# Nanobody substitutions against a TerB family protein

The target is a TerB family tellurite resistance protein from Bacillota.

Target sequence: MKQVQKIAYVKALMYIAAADENVDETERQQFTQLGDLYGLTDSEISQVADSVIKKEESLESILGNITDRSTQLLLMYDLMAICYVDNNYSLAEKNNMRTITRIMGIEEAKLIEMESVMEESVTLHKKINSILEKQGDAQNENW

Starting nanobody, numbered sequentially along the chain: DVQLVESGGGLVQPGGSLRLSCAASESPISFYTMAWYRQGPGEQRELVAVIASSGITAYADSVKGRFTISRDNAKNMVYLLMSNLRPEDTAVYYCNRLFGGPWGQGTQVTVSS

Predicted structure:
């Protein structure tokens, strides 16, 4: 992934993660560590975090810097995972993902495919736990 | 809601090794970016290692080359192999989704002679 795409990728993740608008000092440090882990320079991290906090750039502008399909699909998957809070994927979050998908020019059928895989995975996991009769943390202890 | 239970901490001498485990229940973790965090006494929680759903890993500079994060999606587990431990690695270690919550109880790692 090229450096300009890394910047846009991290910026998009921070933008969606900070949707509640009140970024505290702990979240600023998490943003700094996130940028560092994805290979941004210290200068890039500072600029990206400031831009996201001040809402200086629209989501459309951020996503427009990611133009190759493979990077767009990977980002779409990561953003959907952020929106899939506490195994809950609300109608509002589904609509947000449809907007993101449209901005990136990805066909809606691909988003539907990703959503289906995530829902099937959750359903399968619940069936496995039911078969094993798992009822809480005490039953998650080893044998 | 994903429930996470950390284990594998303990008392170890400088230069020693530990393997931390994070057992997830209630929901699969395979599509989440998972992370290990640590919090020393009186300190803020810091991100130590991350493993993305794509399998890409990254580490804080303070642990690079000494720690290895891994995942076993079939077992719904995340691991942190810690080598060449130093007193400054002493902390409660937590596993979570990146930007996730709530936090588990964590597992205490104490590095002392």
């Amino acid at each position: 992934m090229k450096q300009v795409q890394k910047i846009a990728y991290v910026k998009a993740l921070m933008y969606i993660a900070a949707a509640d608008e009140n970024v505290d000092e702990t979240e600023r440090q998490q943003f700094t560590q996130l940028g560092d882990l994805y290979g941004l320079t210290d200068s890039e991290i500072s600029q990206v975090a400031d831009s996201v906090i001040k809402k200086e750039e629209s989501l459309e502008s951020i996503l427009g810097n990611i133009t190759d399909r493979s990077t767009q699909l990977l980002l779409m998957y990561d953003l959907m995972a952020i929106c899939y809070v506490d195994n809950n994927y609300s109608l509002a979050e589904k609509n947000n993902m449809r907007t993101i998908t449209r901005i990136m020019g990805i066909e809606e059928a691909k988003l539907i495919e990703m959503e289906s895989v995530m829902e099937e995975s959750v359903t399968l996991h619940k069936k496995i736990n039911s078969i094993l009769e798992k009822q809480g943390d005490a039953q998650n202890e080893n044998w | 809601d994903v429930q996470l239970v950390e284990s594998g901490g303990g008392l170890v001498q400088p230069g020693g090794s530990l393997r931390l485990s994070c057992a997830a229940s209630e929901s699969p973790i395979s599509f989440y970016t998972m992370a290990w965090y640590r919090q020393g006494p009186g300190e803020q929680r810091e991100l130590v290692a991350v493993i993305a759903s794509s399998g890409i890993t990254a580490y804080a500079d303070s642990v690079k080359g000494r720690f290895t994060i891994s995942r076993d999606n079939a077992k719904n587990m995340v691991y942190l192999l810690m080598s060449n431990l130093r007193p400054e690695d002493t902390a409660v270690y937590y596993c979570n989704r990146l930007f996730g919550g709530p936090w588990g109880q964590g597992t205490q790692v104490t590095v002392s002679s």

All structures and binding changes here are computed predictions, not experimental observations.

## Step 1: S53D/G101S

The binder with S53D/G101S is predicted to bind far less avidly than the starting design, our first template. Binder Ser53, in CDR2, rests against target Tyr77, while CDR3's Gly101 has no stable contact. An aspartate might be repelled by the target's nearby Asp78, but the variant has no reliable pose, and neither substitution is isolated.

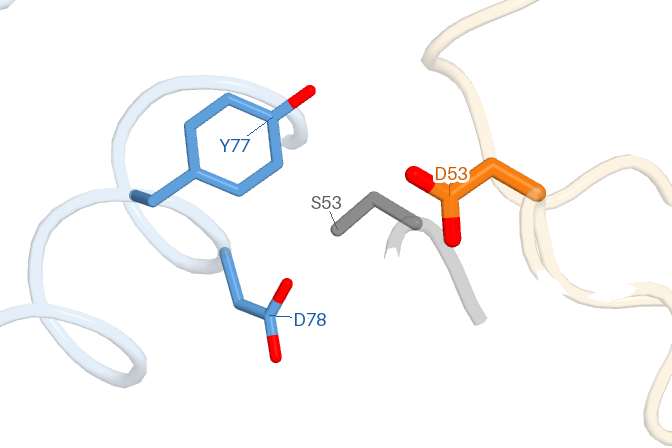
S53D near target Tyr77 and Asp78, with the old side chain gray, the new one orange and target residues blue. Only one of the repeated predictions is pictured each time, with dashes for its possible hydrogen bonds; the description keeps to bonds found in a majority of the models.

## Step 2: Y32F/T33V/L98E

Given Y32F/T33V/L98E, predicted binding drops. The template's Tyr32, in CDR1, touches target Ala81 and hydrogen-bonds to the backbone of Tyr84, a bond phenylalanine cannot make. Binder Thr33 has no steady partner, and Leu98, in CDR3, grazes target Leu34. Placing a charge there may be costly, although the variant's placement is too uncertain to tell.

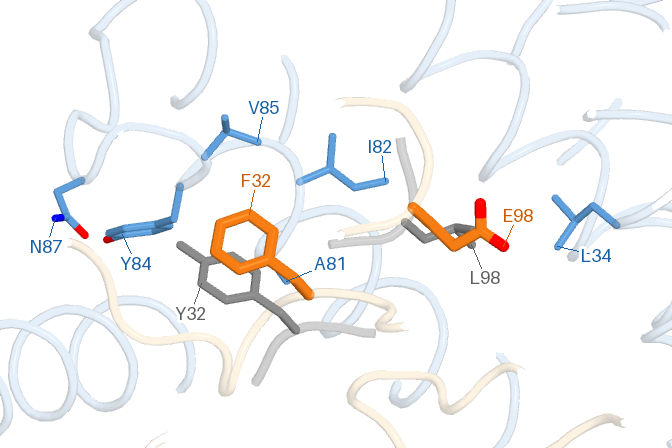
Y32F and L98E with target Leu34, Ala81 and Tyr84.

## Step 3: S53A

The S53A variant's modelled engagement with the target intensifies greatly, and it becomes the template. Alanine keeps the contact with target Tyr77 while the binder shifts position. A small nonpolar group plausibly suits this aromatic neighbor better than a hydroxyl, which is costly to strip of water.

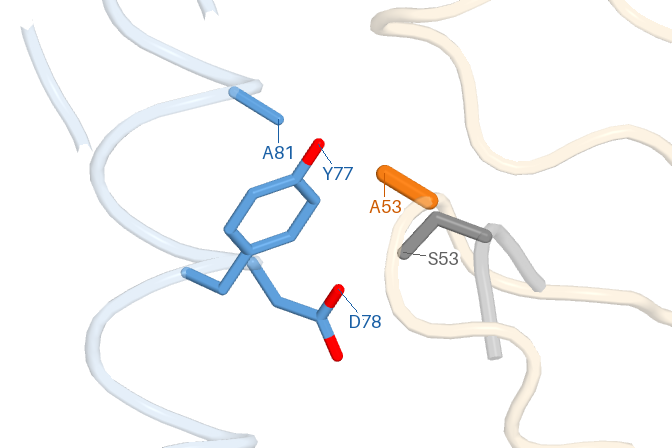
S53A beside target Tyr77, Asp78 and Ala81.

## Step 4: F31Y/V50A/G100P

F31Y/V50A/G100P is predicted to weaken binding sharply, and no dependable pose emerges. In the template, CDR1's Phe31 lies against target Ala81, Tyr84, Met118, Ser121 and Val122. Binder Val50 covers target Leu34 and Leu37, and the backbone of binder Gly100 hydrogen-bonds to target Gln30. An added hydroxyl, a smaller side chain or a stiffened loop could each be responsible.

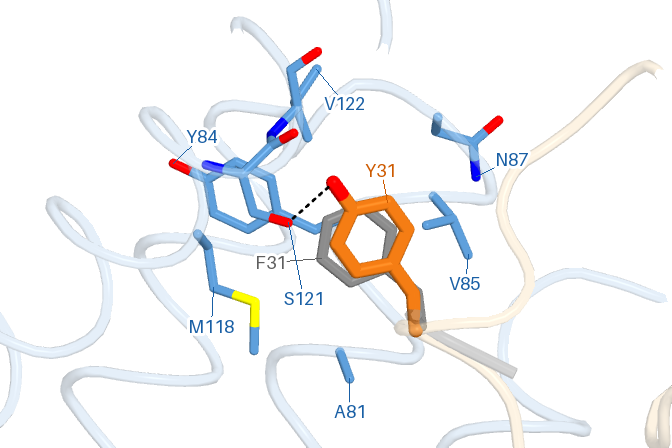
F31Y among target Tyr84, Met118, Ser121 and Val122.

## Step 5: F31W/Y59L

The short version for F31W/Y59L: little predicted change, so the template stays. Binder Trp31 keeps target Tyr84, Met118 and Ser121, trading Ala81 and Val122 for Tyr77 and Val117 as the pose moves. This patch apparently accommodates a larger ring without clear benefit. At binder position 59, leucine only brushes target Leu37, as tyrosine does.

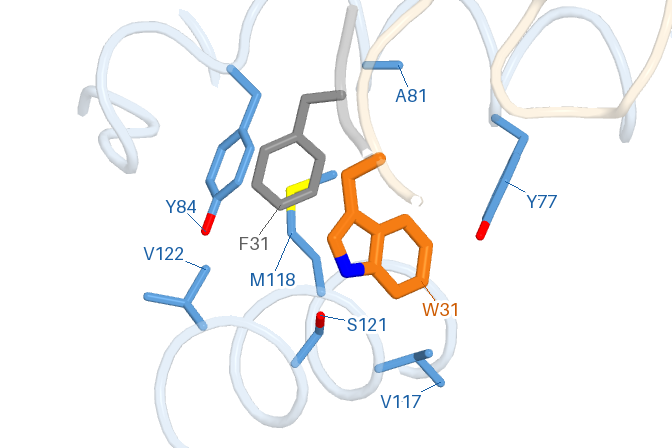
F31W with target Tyr77, Tyr84, Val117 and Met118.

## Step 6: A53L/F99L

The binder with A53L/F99L is expected to bind much less avidly than the template. CDR3's Phe99 nestles among target Ala17, Gln30, Phe31 and Leu34, a site leucine might underfill. Meanwhile, leucine at binder position 53 might crowd target Tyr77. Without a trustworthy pose, both remain conjectures.

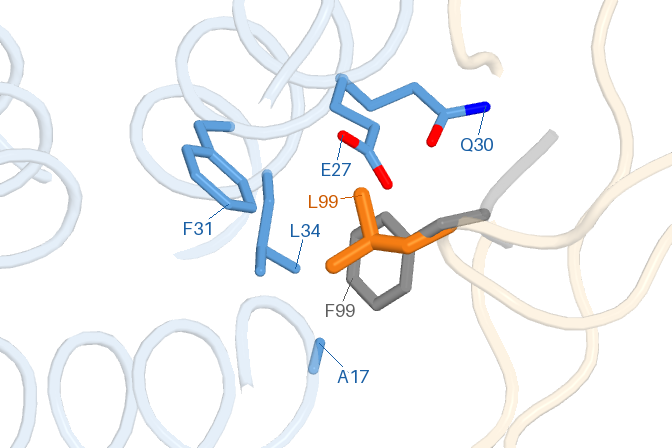
F99L near target Ala17, Gln30, Phe31 and Leu34.

## Step 7: A52R

With A52R, computed binding falls. CDR2's Ala52 hardly reaches target Asp78, whereas arginine forms a salt bridge with it and leans on target Tyr9 and Tyr38. However, the pose shifts: binder Val50 loses target Leu34, and binder Tyr32 loses target Val85. The attractive charge pair may not repay that rearrangement in this template.

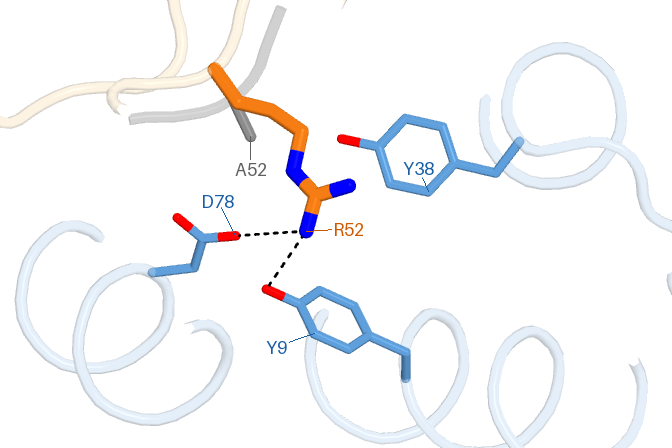
A52R with target Tyr9, Tyr38 and Asp78.

## Step 8: Y32M/S54V/A58W

The Y32M/S54V/A58W variant's predicted engagement fades markedly, leaving no credible pose. In the template, CDR2's Ser54 touches target Leu74 and hydrogen-bonds to Asp78 through both backbone and side chain. Valine lacks the necessary hydroxyl. Tryptophan may also be too bulky where binder Ala58 meets target Leu37 and Tyr38, and methionine replaces the ring resting on target Val85.

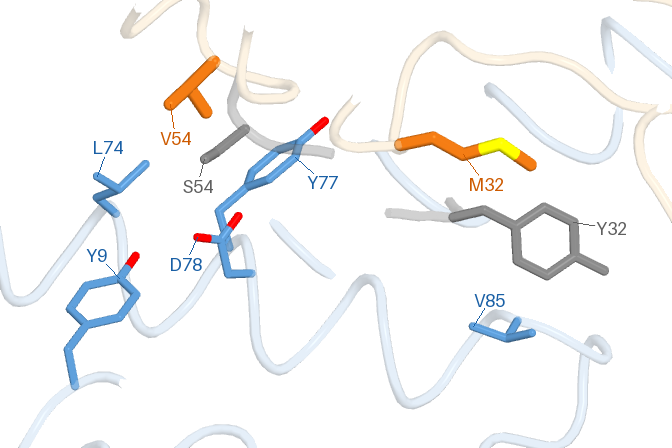
S54V and Y32M with target Leu74, Asp78 and Val85.

## Step 9: P28D

P28D is predicted to weaken binding. Aspartate still contacts target His125, but binder Ser30 loses its hydrogen bond to target Ser121, and binder Phe31 leaves target Tyr84. Proline's rigid ring may hold CDR1 in a shape that serves these neighbors.

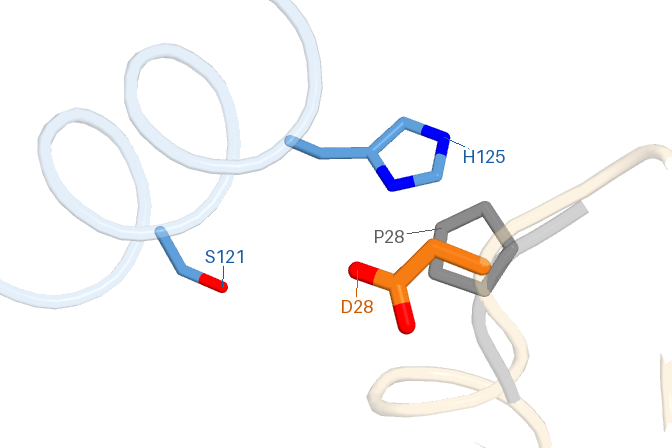
P28D beside target Ser121 and His125.

## Step 10: L98R

For L98R, the prediction is much worse binding, with no reliable placement on the target. The template's Leu98 sits against target Leu34. A long, charged side chain probably suits this hydrophobic contact poorly.

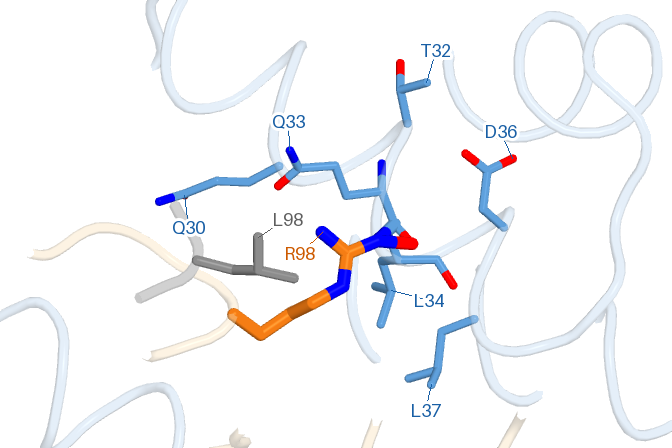
L98R near target Gln30, Leu34 and Leu37.

## Step 11: Y32M/L98N

The binder with Y32M/L98N is expected to bind far less avidly than the template. Binder Met32 retains target Val85, but Asn98 only skims target Gln30 and Leu34, and neighboring Phe99 loses target Gln30. Methionine could contribute, yet every polar replacement of binder Leu98 so far accompanies a predicted loss.

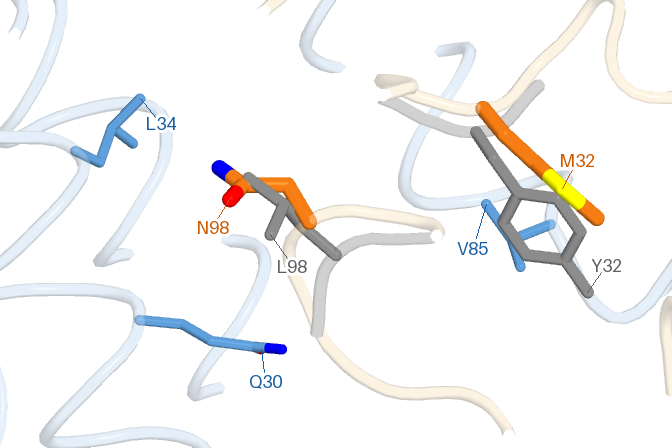
L98N and Y32M with target Gln30, Leu34 and Val85.

## Step 12: S54G/Y59R

Given S54G/Y59R, modelled binding drops steeply. Binder Gly54 keeps the backbone hydrogen bond to target Asp78 but gives up the side-chain bond and the contact with Leu74. Packing on target Leu34, Ala81 and Val85 is lost elsewhere. Binder Arg59 remains marginal at target Leu37, so losing serine is the more visible explanation, though it is not tested alone.

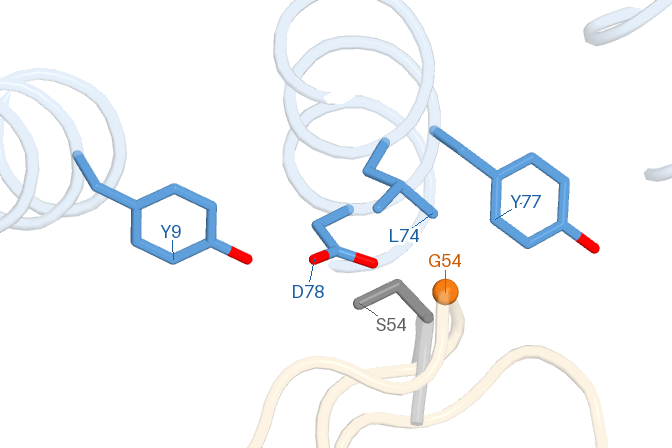
S54G near target Leu74 and Asp78.

## Step 13: F31I/A52R/G101K

The F31I/A52R/G101K variant's predicted engagement intensifies, making it the new template. Binder Ile31 keeps only target Tyr84 and Met118. Binder Arg52 again forms a salt bridge with target Asp78, and now hydrogen-bonds to Tyr38, while Lys101 finds no steady partner. In the shifted pose, the backbones of binder Asp1 and Glu26 bond to target Asp86 and Asn87, respectively.

Since A52R alone is unfavorable, its value appears to depend on context. The smaller residue 31 may let the binder settle differently, but no single substitution can take the credit.

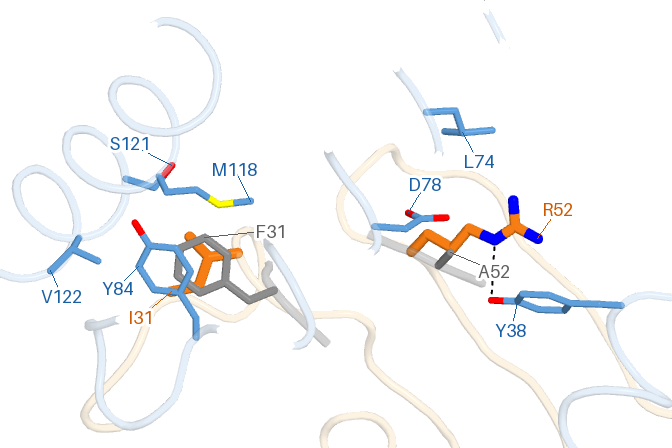
F31I and A52R with target Tyr38, Asp78, Tyr84 and Met118.

## Step 14: S27H/Y32F

S27H/Y32F is predicted to leave binding about level, and the template is retained. Binder Ser27 and Tyr32 both hydrogen-bond to target Asn87, and both bonds disappear. In exchange, binder Phe32 lies against target Tyr84 and Val85, while the backbones of binder His27 and Ser25 bond to target His125 and Asn129, respectively. Gains and losses seem to balance.

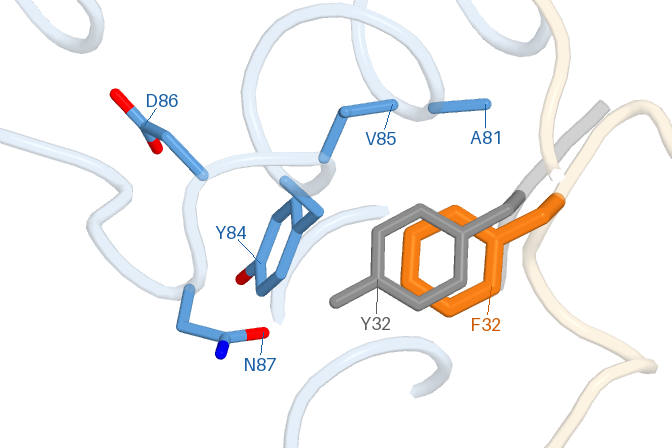
Y32F beside target Tyr84, Val85 and Asn87.

## Step 15: E26Y/Y32T

The short version for E26Y/Y32T: worse predicted binding. CDR1's Tyr26 keeps the backbone bond to target Asn87 and adds bonds to His125 and Gly136. Binder Thr32, however, loses target Tyr84 and Asn87 and scarcely reaches Ala81. Set beside the previous step, this suggests that the ring at position 32 matters more than its hydroxyl.

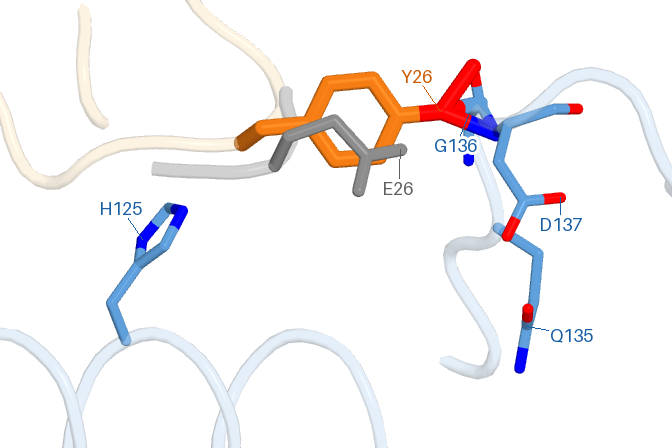
E26Y near target His125, Gly136 and Asp137.

## Step 16: I29L/T33I

The binder with I29L/T33I is expected to bind more avidly than the template, and replaces it. In CDR1, Thr33 just grazes target Ala81, whereas isoleucine packs against Asp78 and Ile82. Binder Arg52 also switches its hydrogen bond from target Tyr38 to Tyr9. The added nonpolar contact is a plausible cause, although binder residue 29, which has no steady contact before or after, could help shape the loop.

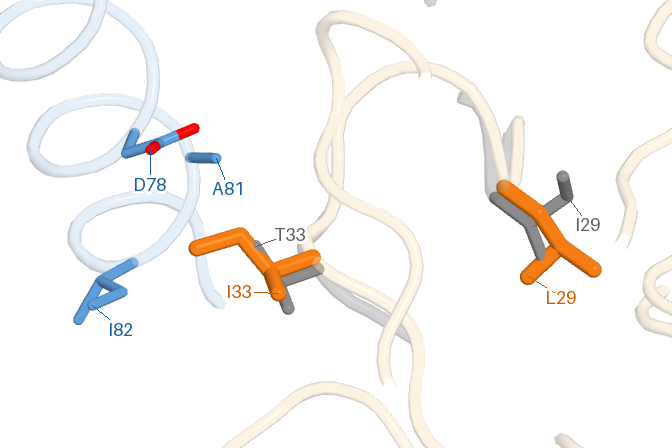
T33I and I29L with target Asp78, Ala81 and Ile82.

## The final design

The best design overall carries I29L/F31I/T33I/A52R/S53A/G101K. It has a confidently modelled interface and is predicted to bind far better than the starting nanobody.

Final sequence: DVQLVESGGGLVQPGGSLRLSCAASESPLSIYIMAWYRQGPGEQRELVAVIRASGITAYADSVKGRFTISRDNAKNMVYLLMSNLRPEDTAVYYCNRLFGKPWGQGTQVTVSS

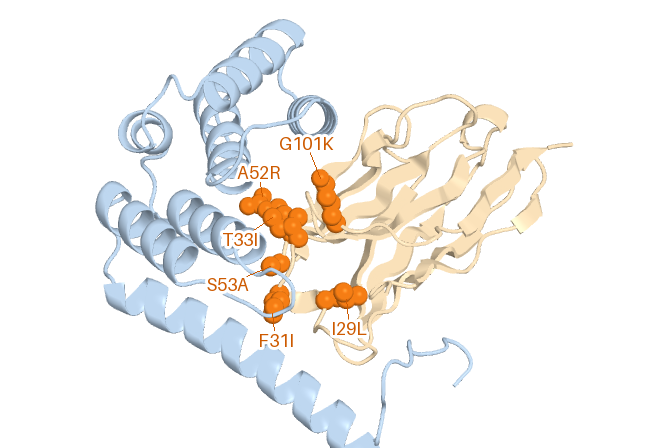
The final complex, with the target pale blue, the binder pale orange and side chains that differ from the start as orange spheres.

## What this target wants from a binder

The predictions favor hydrophobic cover for the target helix bearing Leu34 and Leu37, supplied by binder Leu47, Val50, Ala58, Leu98 and Phe99. Framework residues add hydrogen bonds to target Gln29, Gln30 and Gln33.

Around target Tyr77 and Asp78, they favor a small nonpolar residue at binder position 53 and serine at 54. Arginine at 52 can pair with Asp78, but is favored only alongside other substitutions.

In CDR1, they favor proline at 28 against target His125, a hydrophobic residue at 31 against Tyr84 and Met118, an aromatic ring at 32 against Tyr84, and probably isoleucine at 33 against Ile82.

They disfavor charged or polar residues at binder position 98 and aspartate at 28. More tentatively, because these come in combinations, they disfavor charge or bulk at 53, replacing Ser54 or Phe99, and removing the ring at 32.